# Reading a minibinder interface, side chain by side chain

Our target is a family I36 peptidase inhibitor from Nocardiopsis, possibly a single domain of it: MTVLKKGLISATTAGAMLFTGTAVAAPAQAATGWDRCPHGYACLFSQPDGQGTIGIFKYGSPDLRQQGLDDNVRSVWNRAGATLALFSGYNHIGLTTTFPAYDHPSNSTDTEAGSAKVAW

Our starting design is a minibinder of 93 residues: MTLEEAKAIFDRVVEDAAADFAKPNLDKDQVLAILRKHDGRLASFLKENKKRVDDDPALKKLLDEAKDRVFAAMDEARDRSRAREAAERRRGQ

Co-folded model of the target and the binder:
């Protein structure tokens, strides 16, 4: 089995690719919608129902332009163990909305978002 | 507006935030509500003065420092709230 020659790239390799910013660039796995949000992370989406561009955050982002989500967050799923806060300005200025730890997915069209933070 | 005038505005936001965060027996939701109130005042300033903040590093620095001071006061209030909750759990409350 050619798969055995890839033993050096086990699940640990996938885990080491976690970052605090943009969505993982792995092949889309054809996954769309909410299932792209891993447990333990906060996720922001550019379209309702978990569609569109995804931002996956362990700690947040000081500037959602880095994720293509500036003023373009339409749905949210906070699967993290801490409160997700959205801010209208960059650098966490202008707290507008919070989502509790281990929240359910929801559509959010009322929030201008320039930055995000997972804490509290 | 001068940098001195902007600093006075920011100092007032920080002072008001510190006073609110100093209130006794705040829970997590109350701490976050106080943060929203005063961080929102800084956001309003940024929205109304965006070009100047973008073009004036000294003004941007004063605004960022004010945000940091508000968050520092919030962190202290959050830590007090957590310590109180932990003590209550030990008593079975």
């Amino acid at each position: 089995m050619t798969v055995l020659k890839k033993g050096l790239i086990s699940a640990t390799t996938a885990g080491a690719m976690l970052f605090t910013g943009t969505a993982v660039a792995a092949p889309a796995q054809a996954a769309t919608g909410w299932d792209r949000c891993p447990h333990g992370y906060a996720c922001l989406f550019s379209q309702p129902d978990g569609q569109g561009t995804i931002g996956i955050f362990k700690y947040g982002s000081p500037d959602l332009r880095q994720q293509g989500l500036d003023d373009n967050v339409r749905s949210v799923w906070n699967r993290a163990g801490a409160t997700l806060a959205l801010f209208s300005g960059y650098n966490h200025i202008g707290l507008t909305t919070t989502f509790p730890a281990y929240d359910h997915p929801s559509n959010s069209t009322d929030t201008e978002a320039g930055s995000a933070k997972v804490a509290w | 507006m001068t940098l001195e005038e902007a600093k006075a505005i920011f100092d007032r936001v920080v002072e008001d935030a510190a006073a609110d965060f100093a209130k006794p027996n705040l829970d997590k939701d109350q701490v976050l509500a106080i943060l929203r109130k005063h961080d929102g005042r800084l956001a309003s300033f940024l929205k109304e003065n965006k070009k100047r903040v973008d073009d004036d590093p000294a003004l941007k620095k004063l605004l960022d420092e004010a945000k940091d001071r508000v968050f520092a006061a919030m962190d202290e209030a959050r830590d007090r709230s957590r310590a109180r909750e932990a003590a209550e759990r030990r008593r079975g409350q």

Let's look at the site. The target offers a loop running from Asn91 to Leu95, with exposed backbone groups and two hydrophobic side chains, Ile93 and Leu95. Strands contribute Phe87 and Thr96, and other loop positions add Thr83 and Trp120. The binder meets this surface with helices 2 and 3.

Nothing here has been assayed: the structures and all effects on binding are a model's predictions. We compare each mutant with the baseline, meaning the best design so far.

## Mutant 1

We begin on helix 3 with lysine 67 to asparagine, and predicted affinity rises. The lysine rests against the target's Asn91 and Ile93. Asparagine keeps the Ile93 contact and hydrogen-bonds to the backbone of Asn91 and His92, while the binder's Phe71 gains contact with target Lys117. A short amide seems well matched to this loop's backbone. Asn67 joins the baseline.

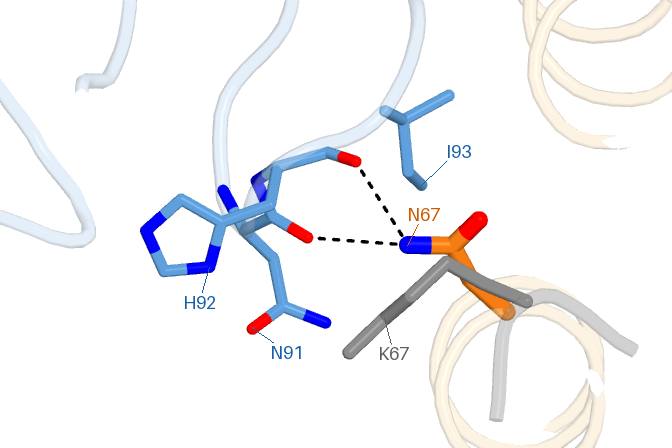
Lysine 67 to asparagine, with the old side chain gray, the new one orange, and target Asn91, His92 and Ile93 blue. Here and below, any dashes link polar atoms that lie close in one sampled model; some don't hold up in repeat predictions, and the text doesn't count them.

## Mutant 2

Leucine 63 to phenylalanine, a turn earlier on that helix, gives a large predicted loss. Leucine sits against the target's Ile93; with phenylalanine, the binder cannot be placed with confidence. Both are hydrophobic, so perhaps the ring is simply too bulky. We keep leucine.

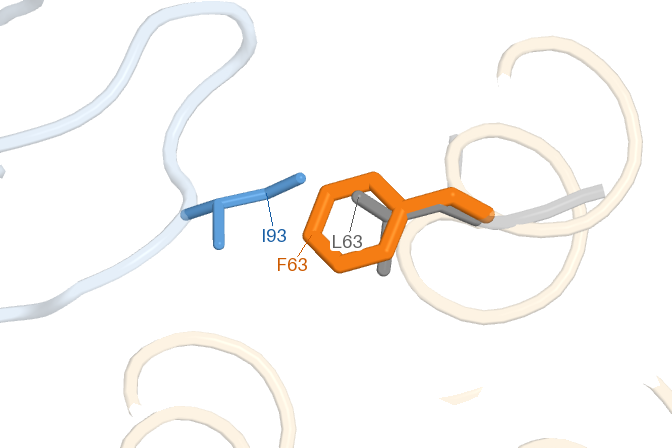
Leucine 63 to phenylalanine beside target Ile93, with the mutant laid onto the baseline's pose.

## Mutant 3

Now two edits on helix 2, arginine 36 to glutamate and leucine 42 to isoleucine. Predicted affinity hardly moves. Glutamate still contacts target Leu95 but lacks arginine's hydrogen bond to the Thr96 backbone. Isoleucine settles against target Ile93, which Leu42 only grazes, while the binder's Leu63 loses its contact there. These changes may offset each other, or each may matter little. The baseline stands.

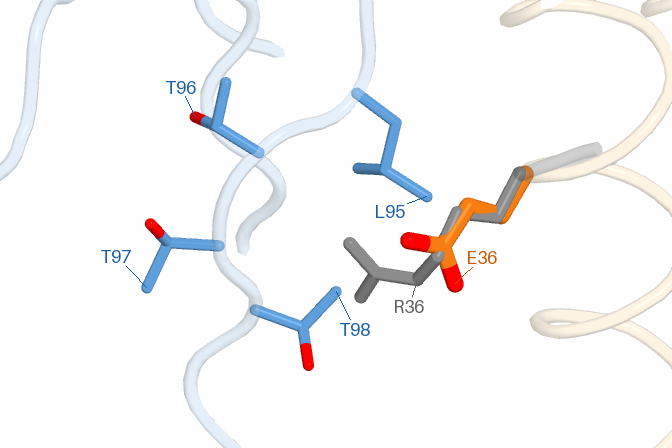
Arginine 36 to glutamate, with target Leu95, Thr96, Thr97 and Thr98.

## Mutant 4

Phenylalanine 71 to alanine, on helix 3, is predicted to impair binding severely. In the baseline, this ring lies against the target's Phe87, His92 and Lys117. The mutant has no reliable bound structure, but a methyl group presumably cannot fill the space of a ring. Phe71 stays.

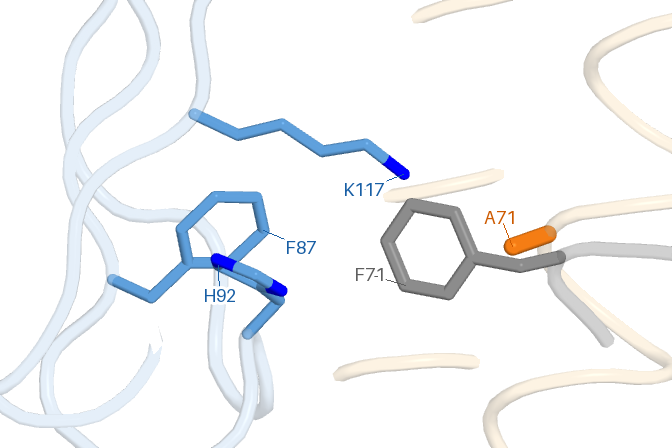
Phenylalanine 71 to alanine among target Phe87, His92 and Lys117.

## Mutant 5

At the same position, phenylalanine 71 to asparagine makes predicted affinity fall sharply. Again we have no trustworthy complex to inspect. Asparagine is larger than alanine but polar, and together the two mutants suggest that target Phe87, His92 and Lys117 favor a broad, nonpolar partner. We retain the ring.

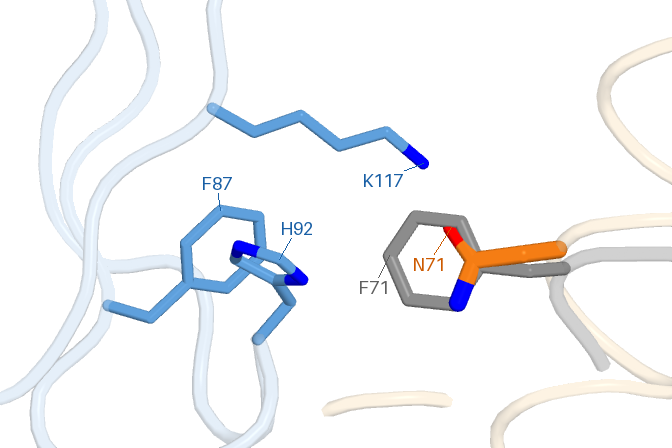
Phenylalanine 71 to asparagine, with target Phe87, His92 and Lys117.

## Mutant 6

Back on helix 2, arginine 36 to methionine comes with aspartate 39 to leucine. The pair is expected to reduce affinity greatly. In the baseline, Arg36 hydrogen-bonds to the target backbone at Thr96, and Asp39 does so at Gly94 and Leu95. Neither hydrophobic replacement can supply those bonds, which may explain the result. The mutant's placement is uncertain, though, and we cannot divide the blame. Neither edit is kept.

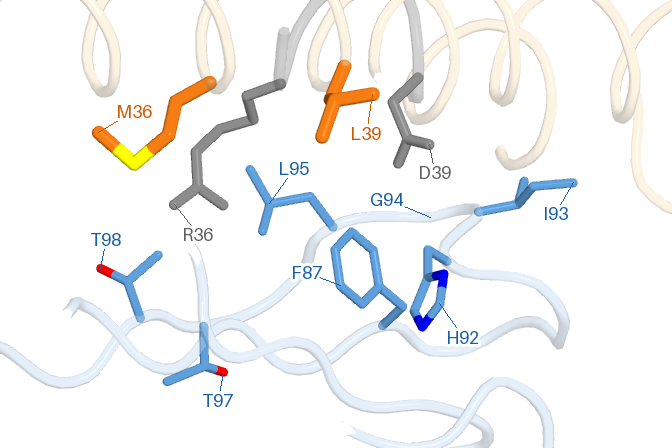
Aspartate 39 to leucine and arginine 36 to methionine, with target Phe87, His92 through Leu95, Thr97 and Thr98.

## Mutant 7

Next come leucine 46 to tyrosine on helix 2 and asparagine 67 to serine on helix 3. Predicted affinity decreases steeply, and no dependable binding arrangement emerges. Leu46 has no steady target contact, whereas Asn67 bonds to the backbone of target Asn91 and His92. Serine may be too short for those bonds, or tyrosine may disturb the binder's own packing. We discard both.

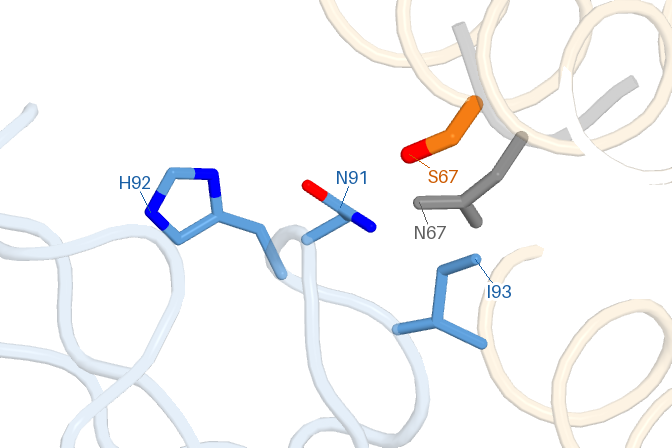
Asparagine 67 to serine beside target Asn91, His92 and Ile93.

## Mutant 8

Leucine 63 to lysine, on helix 3, brings a large predicted loss. A charged, flexible side chain replaces the one resting on target Ile93, and the binder's position becomes uncertain. Since phenylalanine also fares badly here, the spot appears to need both leucine's shape and its nonpolar character. Leu63 remains.

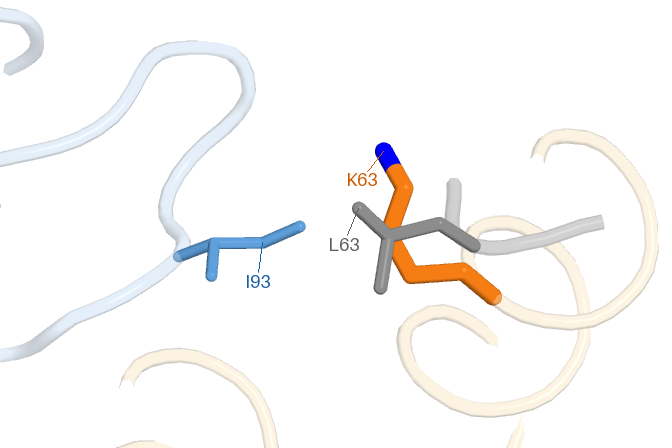
Leucine 63 to lysine next to target Ile93.

## Mutant 9

With leucine 42 to lysine, on helix 2, predicted affinity falls a long way. Either side chain only brushes target Ile93, so direct contact explains little. Elsewhere, however, the binder's Asn67 loses its hydrogen bond to the backbone of target His92. A long, charged residue here may unsettle how the helices meet the loop. We stay with leucine.

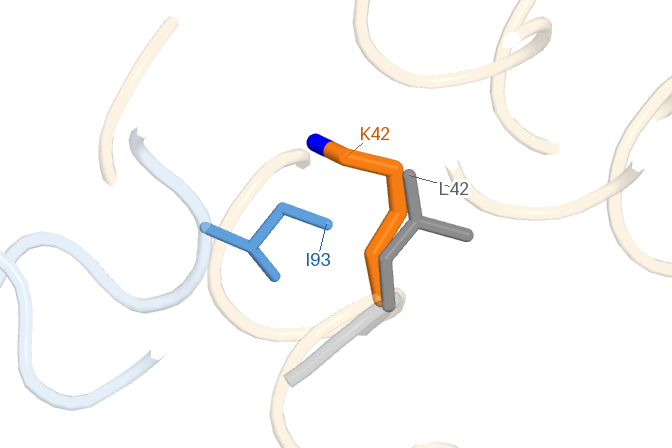
Leucine 42 to lysine, with target Ile93.

## Mutant 10

Aspartate 64 to serine, on helix 3, is predicted to impair binding. Aspartate leans on the target's Asn91, while serine makes no lasting contact, probably because it lacks the reach. The binder's Leu32 picks up a contact with target Thr98, apparently too little to compensate. The baseline is unchanged.

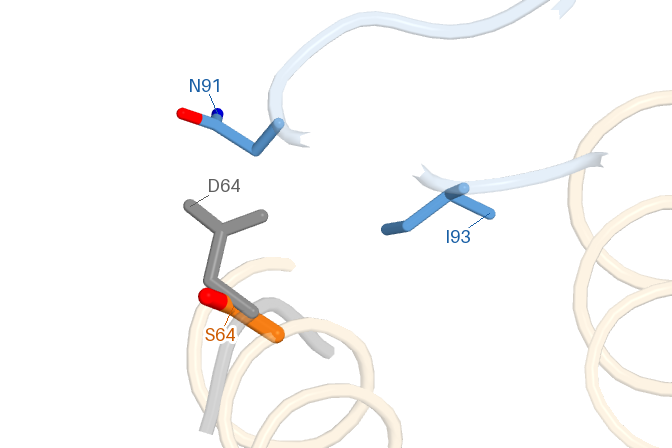
Aspartate 64 to serine, with target Asn91 and Ile93.

## Mutant 11

Here we have aspartate 39 to asparagine on helix 2 and arginine 82 to tryptophan on helix 3. Together they are expected to enhance affinity. Asn39 preserves the contact with target Ile93 and the backbone bonds to Gly94 and Leu95, then adds a backbone bond to His92 and packing against Phe87. Notice that an amide can donate hydrogen bonds as well as accept them, while a carboxylate only accepts.

The binder's Arg82 grazes target Trp120, and its replacement has no steady contact in this complex. The contacts point toward Asn39, but the edits are not tested separately. Both enter the baseline.

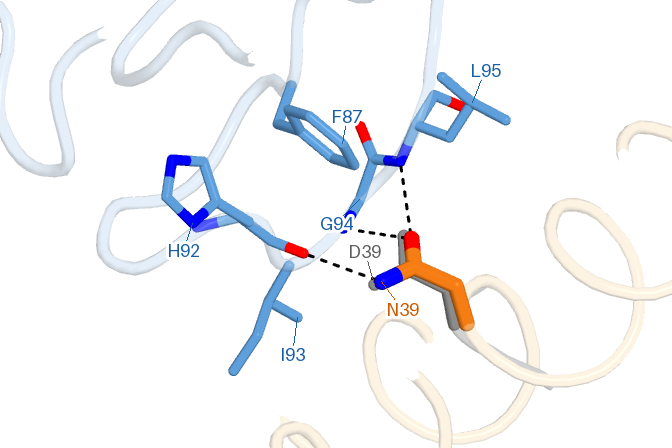
Aspartate 39 to asparagine, with target Phe87 and His92 through Leu95.

## Mutant 12

This mutant combines asparagine 39 to aspartate with lysine 60 to glutamate, on helix 3. The predicted loss is large. Position 39 gives up target Phe87 and the His92 backbone bond, and position 60 loses a faint contact with target Asn91. That fits a preference for the amide at 39, although the charge reversal at 60 could also contribute. We keep Asn39 and Lys60.

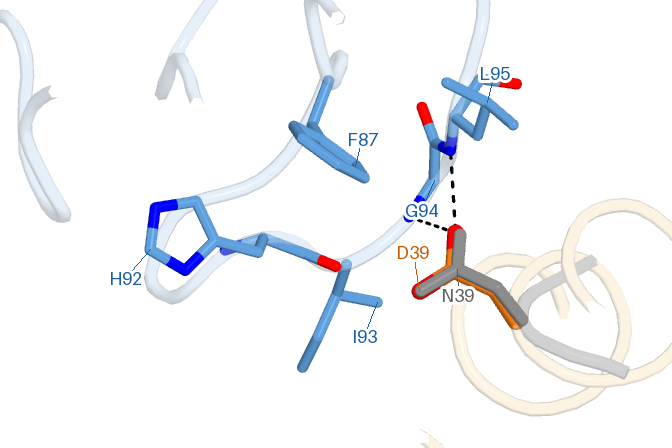
Asparagine 39 to aspartate, with target Phe87 and His92 through Leu95.

## Mutant 13

Now valine 31 to glycine, on helix 2: predicted affinity increases greatly. Valine has no steady target contact and glycine only skims target Trp120, so we look at the other binder residues. Lys28 now lies against target Trp120, Leu32 meets target Thr83, and Met74 reaches target Ala119. Meanwhile Leu32 and Leu35 leave Trp120, and Asn39 stops packing against target Ile93.

Glycine usually destabilizes a helix, but removing this side chain may let the binder settle differently around the tryptophan. We carry Gly31 forward.

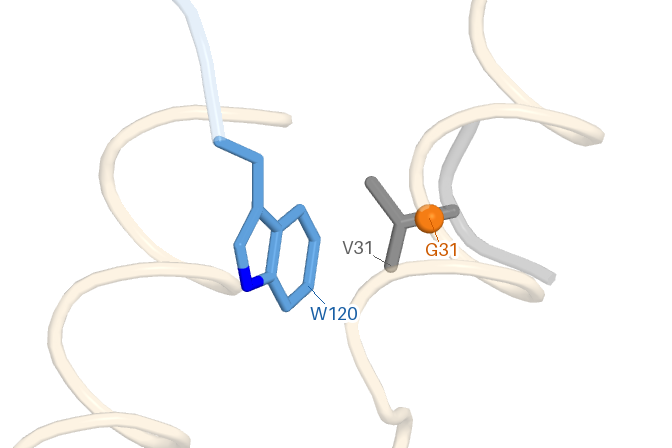
Valine 31 to glycine near target Trp120.

## Mutant 14

Methionine 74 to phenylalanine, on helix 3, leaves predicted affinity about level. Both side chains lie against the target's Ala119 and Trp120. It seems that either a flexible hydrophobic chain or a ring can cover this patch. The baseline keeps methionine.

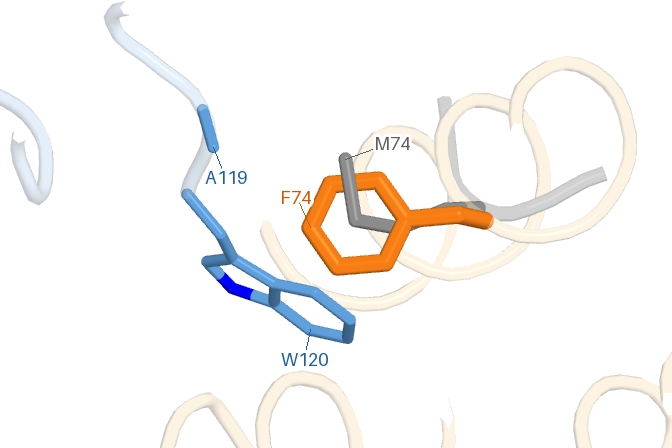
Methionine 74 to phenylalanine, with target Ala119 and Trp120.

## Mutant 15

Further along helix 3, serine 81 to phenylalanine is expected to reduce affinity. Both residues contact target Trp120, but the neighbors suffer. The binder's Met74 and Arg78 lose their packing and backbone bond, respectively, with target Ala119, and its Trp82 loses a contact it now has with target Ala82. The larger ring may push this end of the helix away. Serine stays.

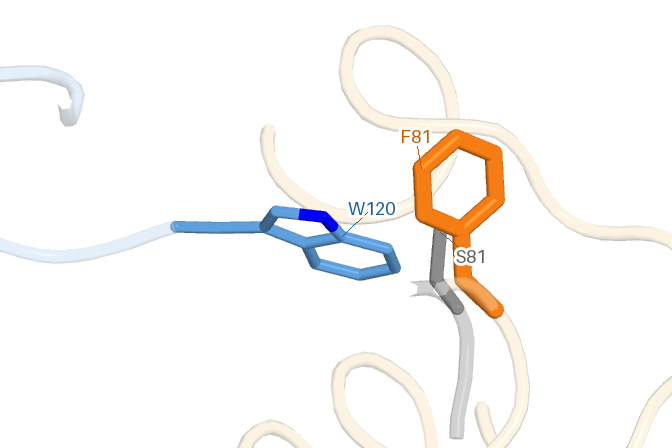
Serine 81 to phenylalanine beside target Trp120.

## Mutant 16

Asparagine 67 to serine and arginine 78 to glycine, both on helix 3, give a predicted loss. Serine still touches target Ile93 but makes neither backbone bond to Asn91 or His92. Glycine gives up arginine's bond to the target's Ala119 backbone and its packing against Trp120.

Other binder contacts shift too: Leu32 and Leu35 return to Trp120 as Ala77 leaves it. Each edit removes hydrogen bonding, so either could be responsible, and we adopt neither.

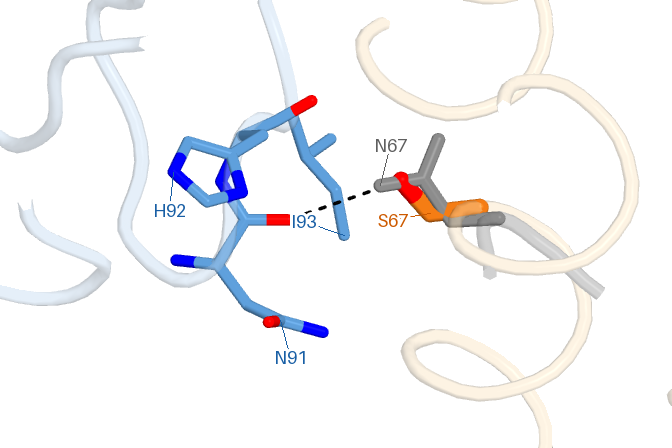
Asparagine 67 to serine, with target Asn91, His92 and Ile93.

## Mutant 17

With aspartate 64 to histidine, on helix 3, predicted binding is essentially unchanged. In this baseline, aspartate only brushes target Asn91 and Ile93, while histidine rests against Asn91. Recall the predicted loss with serine: reach may matter more here than negative charge, although the baselines differ. Asp64 remains.

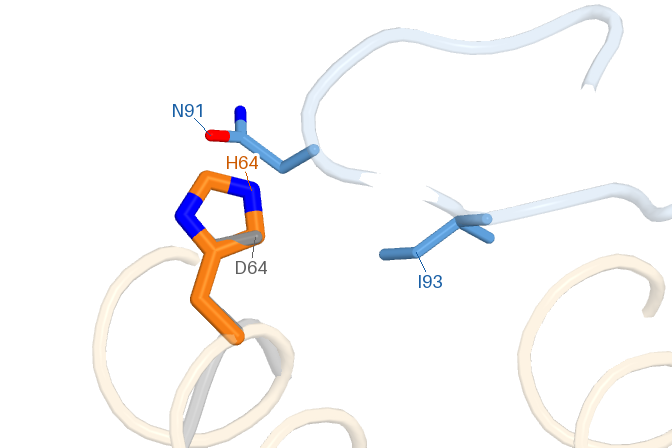
Aspartate 64 to histidine near target Asn91 and Ile93.

## Mutant 18

Leucine 32 to glycine, on helix 2, is predicted to impair binding greatly. Leucine's contact with target Thr83 disappears, and glycine only grazes Trp120. The binder's Leu35 regains Trp120, but Ala77 and Ser81 lose it, and Trp82 parts from target Ala82. Unlike its neighbor at 31, this position seems to need a substantial side chain; a second consecutive glycine may also loosen the helix. We keep leucine.

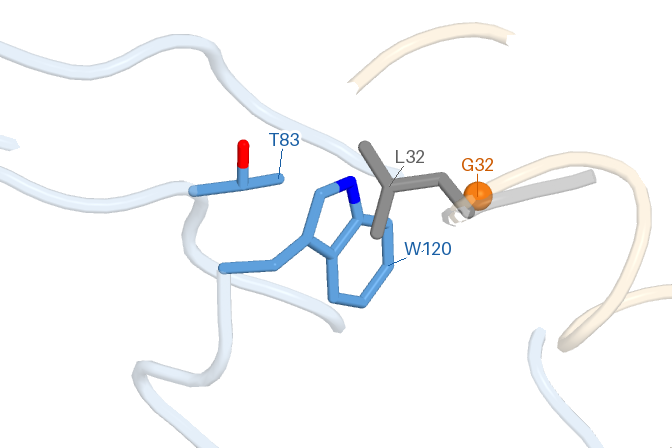
Leucine 32 to glycine, with target Thr83 and Trp120.

## Mutant 19

Leucine 32 to methionine comes with leucine 42 to asparagine, both on helix 2, and predicted affinity holds roughly steady. Methionine keeps target Thr83 and also reaches Ala119 and Trp120. Asparagine sits against target Ile93, and the binder's Phe21 gains contact with Trp120. Added contacts, then, need not bring a predicted gain, though one edit could be masking the other. The baseline stands.

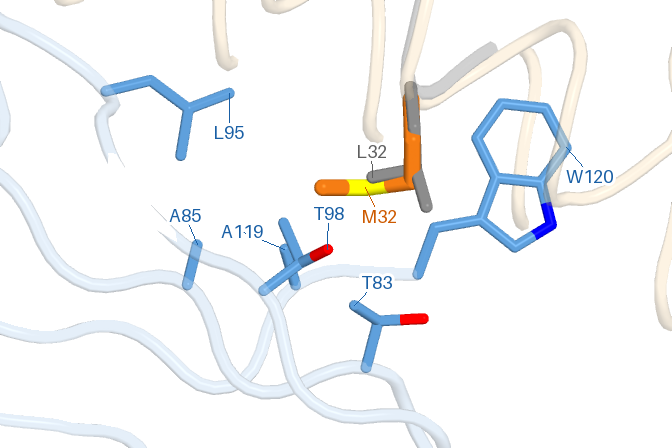
Leucine 32 to methionine, with target Thr83, Ala85, Leu95, Thr98, Ala119 and Trp120.

## What this target wants

The best design is mutant 13, a large predicted gain over the start, with a confidently modelled interface. It carries valine 31 to glycine, aspartate 39 to asparagine, lysine 67 to asparagine and arginine 82 to tryptophan.

Here is its sequence: MTLEEAKAIFDRVVEDAAADFAKPNLDKDQGLAILRKHNGRLASFLKENKKRVDDDPALKKLLDEANDRVFAAMDEARDRSWAREAAERRRGQ

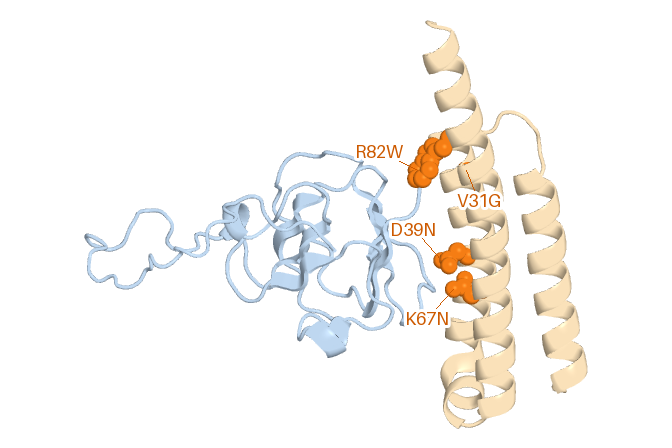
The final complex, with the target pale blue, the binder pale orange, and side chains that differ from the start as orange spheres.

Along the target's loop from Asn91 to Leu95, the predictions favor short amides that hydrogen-bond to backbone, as the binder's Asn39 and Asn67 do. Around them, they favor well-fitted hydrophobic residues: Leu63 against target Ile93, and Phe71 against target Phe87, His92 and Lys117. The binder's Leu35 and Arg36 cover target Leu95.

Around target Trp120, they favor a balance of room and coverage. On the binder, that means glycine at 31, a small residue at 81, and substantial hydrophobic side chains at 32 and 74, with Arg78 bonding to the backbone of target Ala119.

Finally, the predictions argue against lysine at binder positions 42 or 63, phenylalanine at 63 or 81, glycine at 32, and a small or polar residue at 71. They also disfavor each tested combination that strips backbone hydrogen bonds from position 39 or 67.